# Editing a nanobody against a BrnT family toxin

The target, a BrnT family toxin: MGGVALVRLPVAYKWNRTYTLRMRIEWDQRKNRANVRKHQLDFADAWKVFLRPLLVALDERSGLEFPEDRLIGIGMLDETRNVVIVFTELNEDVIRVISLRKALAHERERYQEAFRDEFGSV

The starting nanobody, numbered sequentially along its chain: QVQLQESGGGLVQPGGSLRLSCAASGFLSPLSVLSWVRQAPGEGREWVSDIPVADGSTFYADSVKGRFTIARDNVKNTLYLLMDSLKSDDTAVYYCARGLLLLVGLPGVGPIHWGQGTQVTVSS

Folding the sequences together gives this model.
Amino acid sequence: MGGVALVRLPVAYKWNRTYTLRMRIEWDQRKNRANVRKHQLDFADAWKVFLRPLLVALDERSGLEFPEDRLIGIGMLDETRNVVIVFTELNEDVIRVISLRKALAHERERYQEAFRDEFGSV
Amino acid sequence: QVQLQESGGGLVQPGGSLRLSCAASGFLSPLSVLSWVRQAPGEGREWVSDIPVADGSTFYADSVKGRFTIARDNVKNTLYLLMDSLKSDDTAVYYCARGLLLLVGLPGVGPIHWGQGTQVTVSS
């Protein structure tokens, strides 16, 4: 049993080009219920993470502990909540959310360093 | 799992031409940006060219603009780099790479998938 969100993602790329991508974001609802109990964050809100700067890396366990590529992102759920999202890409326009949690202190620091100009740090 | 495999590198004389290929296997989402990145001996990686999957726009580093052409064959799932007017400074290992588009205008703070690279040597 799974959840689904259909979203339009505004994506900016070099030279101020902006794309609007239509994406399907889905999840396993049993995993979402566990995530809500443990982390108090709902995968139904995960689409918001893709609307803000997102620092992404390939999970090193991809192809070892699980056959698919899993991506780990540090991003913002809104203006104030720094989060870590784990997701995979299933098809041309489908993203499956695996985990969503609050960022730890060192993860927040990495995010702030990567996007310092975005936040106007002095 | 995305896998990238480069081919077509070799030894060429200055002013020569070469075509690199990158066979991609696995799924490439519309968030994908395909790139060529090169690394000369003893140096860091240098971005060469990008092509976003979403619309096929092409982008080039100033050092290669007008000499190199990036292209993608969506049917074969293959990325190309056509290199003309090669110079000794173009000597490097050339990597095919995949990153993601993000709202800040930079692909995912760099590529997340990499090929193993193909050597290009420009020497008289």

Every structure and effect on binding here is a computed prediction rather than a measurement.

## 1. F27H

Binder F27, in CDR1, rests against target L90, N91 and E92. If F27H goes into the binder, is the complex more or less stable?

Result: About equally stable, as predicted. Of these neighbours, histidine keeps only N91, which suggests that the wider reach of phenylalanine adds little. The starting nanobody remains the parent sequence, the best design so far and the one each variant is compared with.

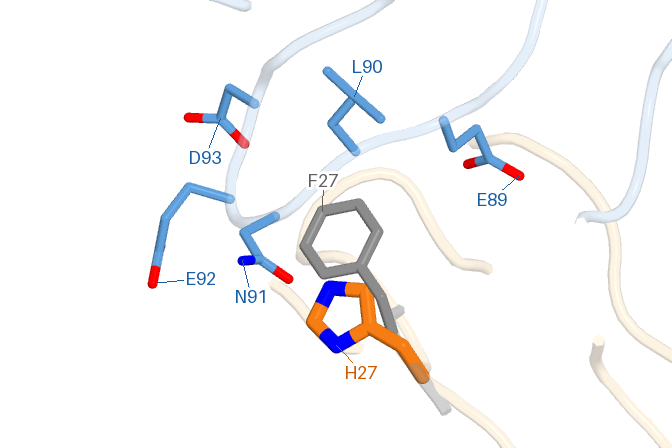
F27H beside target E89, L90, N91, E92 and D93, with the old side chain gray, the new one orange and target residues blue. Dashes in these pictures mark polar contacts in a single prediction; the text follows the consensus of the predictions, so the two can differ.

## 2. I112M

In CDR3, binder I112 lies against target V56 and L71. Does I112M make a better or a worse binder?

Result: A worse binder, by prediction, so I112 stays. Methionine touches target V56 and L58 but leaves L71, and binder L101 loses target V11. Branched isoleucine probably fits this hydrophobic patch more snugly than a flexible chain.

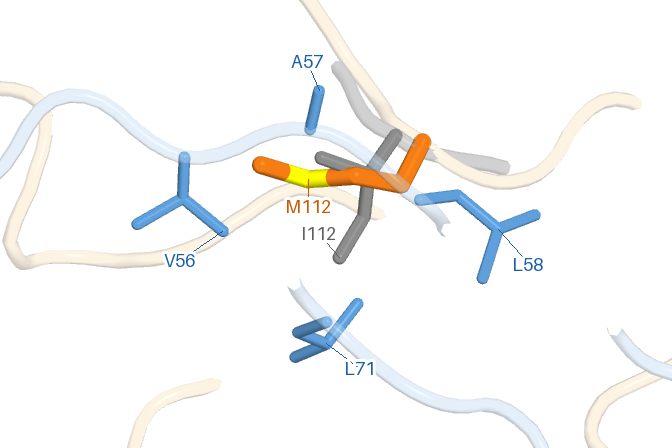
I112M with target V56, A57, L58 and L71.

## 3. H113R

Binder H113, in CDR3, sits against target D69 and hydrogen-bonds to it. True or false: does H113R cost some binding?

Result: True; predicted binding is lost, and H113 stays. Arginine forms a salt bridge with D69, but pairing the charges apparently cannot replace the close fit and hydrogen bond of the ring.

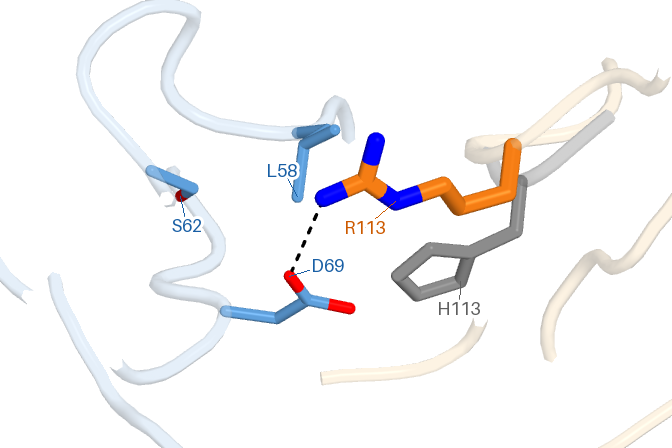
H113R with target L58, S62 and D69.

## 4. V104D

Binder V104, in CDR3, touches F115 and E118 on a target helix. With V104D, is the complex more or less stable?

Result: About equally stable in the model. Aspartate gives up that packing and sits near the like charge of E118. The position seems to contribute little, and the parent sequence is unchanged.

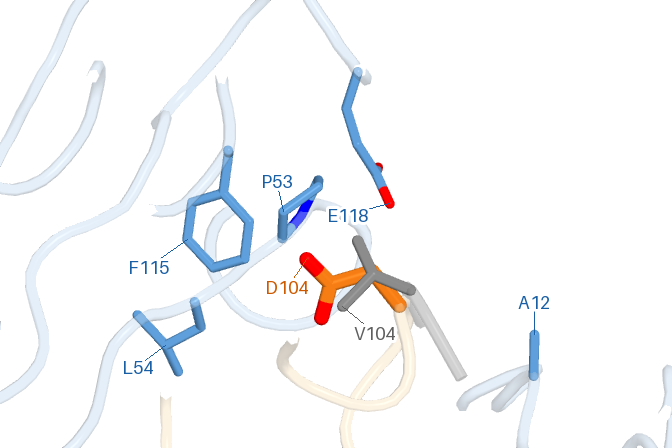
V104D with target A12, P53, L54, F115 and E118.

## 5. D55G

In CDR2, binder D55 forms a salt bridge with target R17 and leans on Y19. Would you expect a better or a worse binder from D55G?

Result: A worse binder is predicted, so D55 stays. Glycine only grazes target Y19, and binder F59 loses target W15. The missing salt bridge is the likely cause, perhaps together with a looser loop.

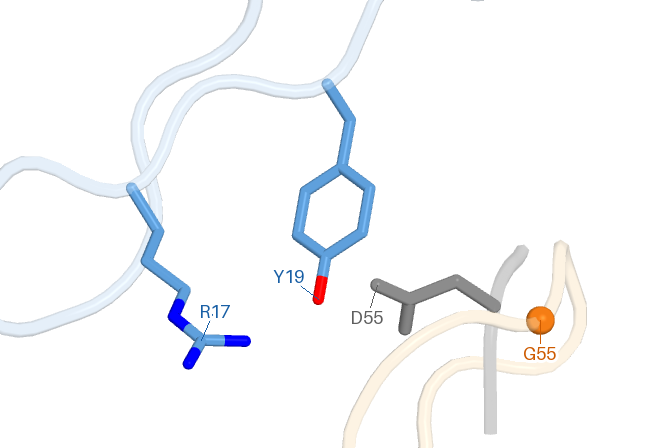
D55G with target R17 and Y19.

## 6. L31W

Binder L31, in CDR1, contacts L21 and M23 on a target strand. True or false: does L31W weaken binding?

Result: False; the variant gains predicted binding and becomes the parent sequence. Tryptophan spreads across target M23, D93, V94 and I95 and hydrogen-bonds to E89. Its broad ring and NH donor plausibly suit a site that mixes hydrophobic and acidic residues.

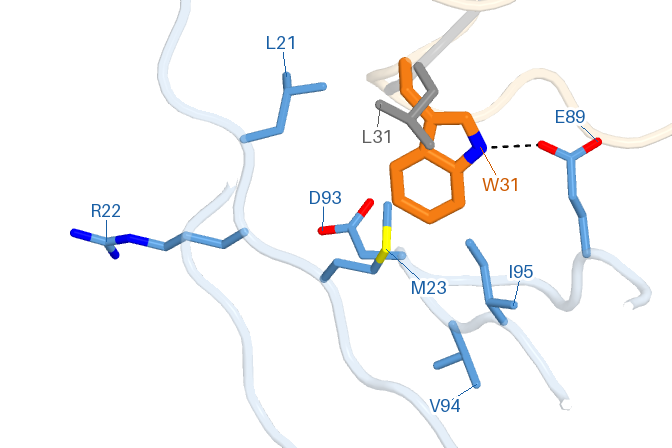
L31W with target L21, R22, M23, E89, D93, V94 and I95.

## 7. P30R

Next door, binder P30 touches D93 in a target loop. If P30R goes in, is the complex more or less stable?

Result: More stable, as computed, and the edit joins the parent sequence. Arginine forms salt bridges with target E92 and D93, and its backbone hydrogen-bonds to that of E92. Both the positive charge and the backbone NH, which proline lacks, may help.

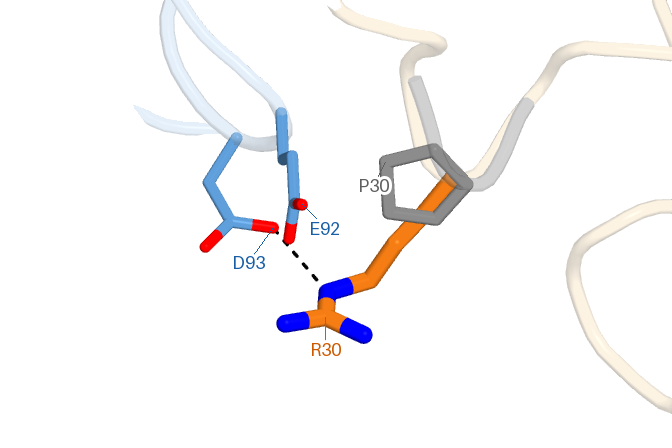
P30R with target E92 and D93.

## 8. R30K

Binder R30 now pairs with target E92 and D93. Does R30K give a better or a worse binder?

Result: Neither; predicted binding stays comparable, and R30 remains. Lysine keeps the backbone hydrogen bond to target E92 and the salt bridge to D93, so the salt bridge to E92 appears dispensable.

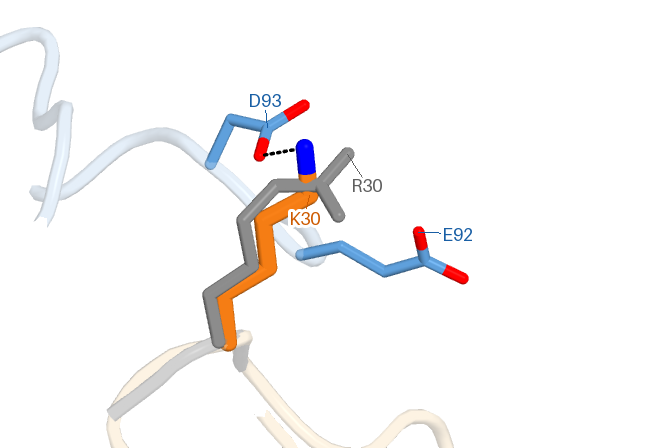
R30K with target E92 and D93.

## 9. L103N

Binder L103, in CDR3, has no consistent target partner in the parent sequence. True or false: does L103N sacrifice some binding?

Result: False; modelled binding improves, and the edit is carried forward. Asparagine only brushes target L54 and V56, so its own contacts do not explain the gain. Elsewhere, binder L106 picks up target P53 and binder F59 picks up target K14, so the nanobody may settle differently.

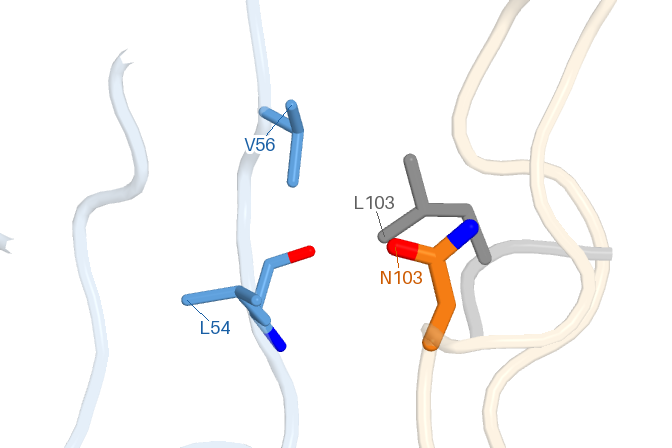
L103N with target L54 and V56, the old binder overlaid on the new pose.

## 10. L101Y

Binder L101, in CDR3, nestles among target Y13, Y19 and L21. Is the complex more or less stable with L101Y?

Result: Less stable, by prediction, so L101 stays. Tyrosine touches target V11 and L21 but leaves Y13 and Y19, while binder P52, F59 and L102 also lose contacts. The larger, more polar side chain probably disturbs the surrounding fit.

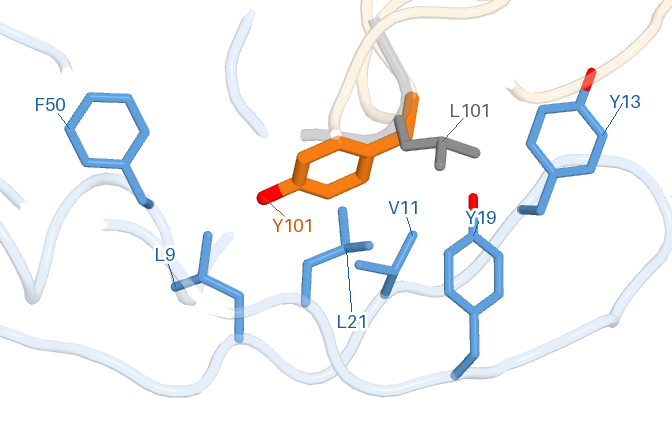
L101Y with target L9, V11, Y13, Y19, L21 and F50.

## 11. G105L

Binder G105, in CDR3, scarcely reaches target E118. How would you judge G105L: a better or a worse binder?

Result: Neither; the variant is predicted to be comparable and is set aside. Leucine meets target P53, while binder I112 loses target V56. The gain and the loss may cancel.

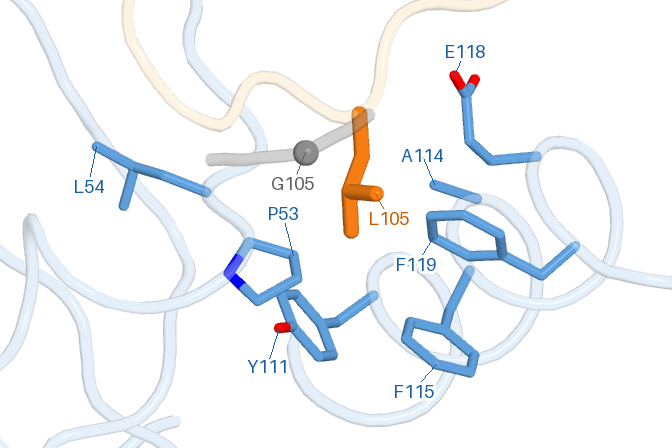
G105L with target P53, L54, Y111, A114, F115, E118 and F119, the old binder overlaid on the new pose.

## 12. S57A

In CDR2, binder S57 hydrogen-bonds to target R17. True or false: does S57A cost binding?

Result: False; computed binding is retained. Alanine rests against R17, and binder N103 gains a hydrogen bond to the backbone of target L54. The serine hydroxyl seems optional, though the parent sequence keeps it.

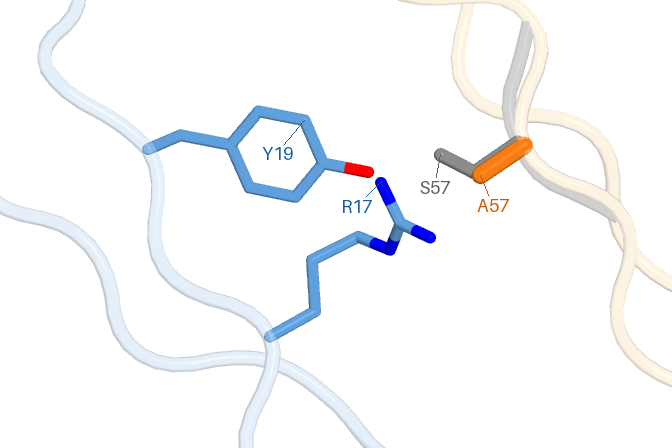
S57A with target R17 and Y19.

## 13. F27Q

Binder F27 now lies along target E89, L90 and N91. If F27Q goes in, is the complex more or less stable?

Result: About equally stable in the prediction, and F27 stays. Glutamine, like histidine earlier, touches only target N91, again suggesting that this site does not need a hydrophobic ring.

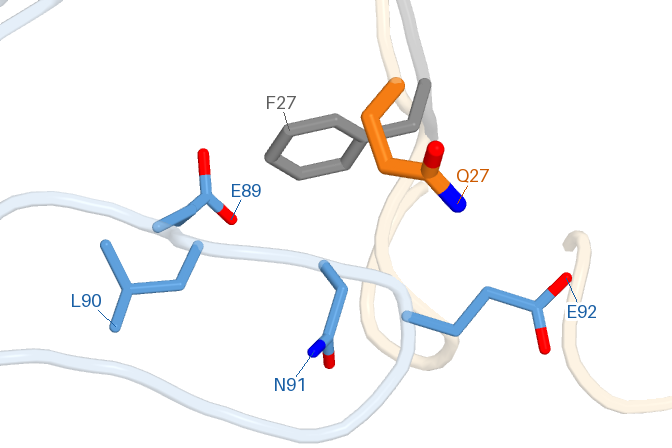
F27Q with target E89, L90, N91 and E92.

## 14. L106Y

Binder L106, in CDR3, contacts target P53, F115 and E118. Does L106Y turn this into a better or a worse binder?

Result: Neither; expected binding is comparable, so L106 remains. Tyrosine keeps target P53 and F115, while contacts elsewhere are both gained and lost. This site apparently has room for a ring without rewarding one.

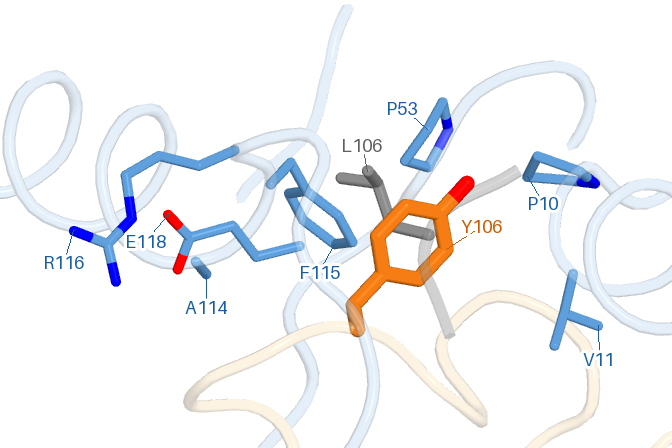
L106Y with target P10, V11, P53, A114, F115, R116 and E118, the old binder overlaid on the new pose.

## 15. V33I

Binder V33, in CDR1, touches target Y13. True or false: does V33I give up some binding?

Result: False; predicted binding is retained. Isoleucine meets the same tyrosine, and its extra carbon seems to add nothing. The parent sequence keeps V33.

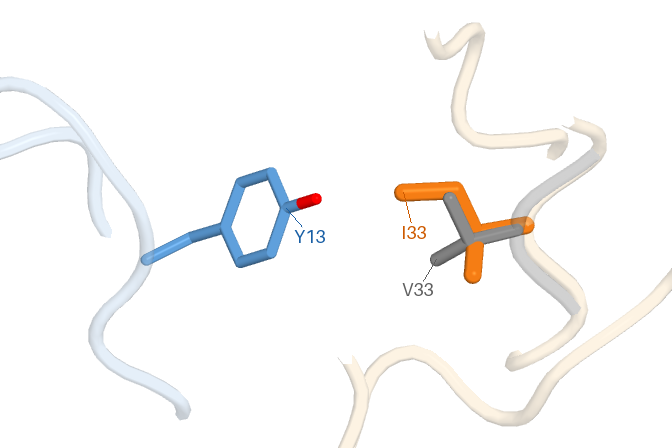
V33I with target Y13.

## What does this target want from a binder?

The best design carries P30R/L31W/L103N: QVQLQESGGGLVQPGGSLRLSCAASGFLSRWSVLSWVRQAPGEGREWVSDIPVADGSTFYADSVKGRFTIARDNVKNTLYLLMDSLKSDDTAVYYCARGLLLNVGLPGVGPIHWGQGTQVTVSS

It is predicted to bind far better than the starting nanobody, and its interface is modelled with confidence.

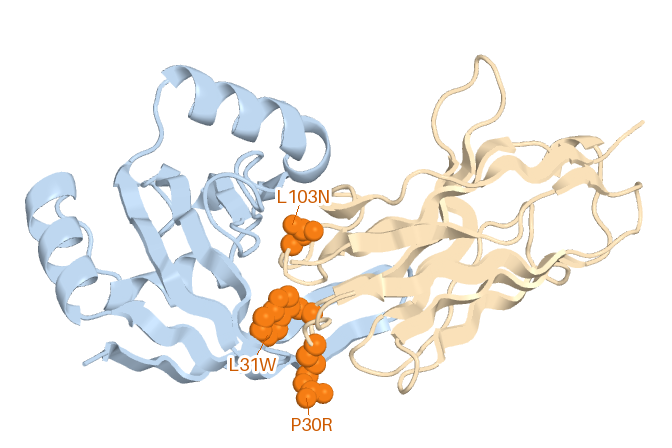
The whole final complex, with the target pale blue, the binder pale orange and the side chains that differ from the start as orange spheres.

In the binder's CDR1, the predictions favor tryptophan at 31, covering target M23 and D93 to I95 while hydrogen-bonding to E89. At 30 they favor arginine or lysine over proline, facing the acidic target loop at E92 and D93.

Elsewhere they favor binder D55 opposite target R17, binder H113 against target D69, and well-fitted aliphatic side chains on the target's strands: leucine at binder position 101 and isoleucine at 112. Asparagine is preferred to leucine at 103, for reasons that remain unclear.

Binder positions 27, 33, 57, 104, 105 and 106 tolerate the edits tried without benefiting from them. The predictions argue against glycine at 55, tyrosine at 101, methionine at 112 and arginine at 113, where even a new salt bridge comes with weaker modelled binding.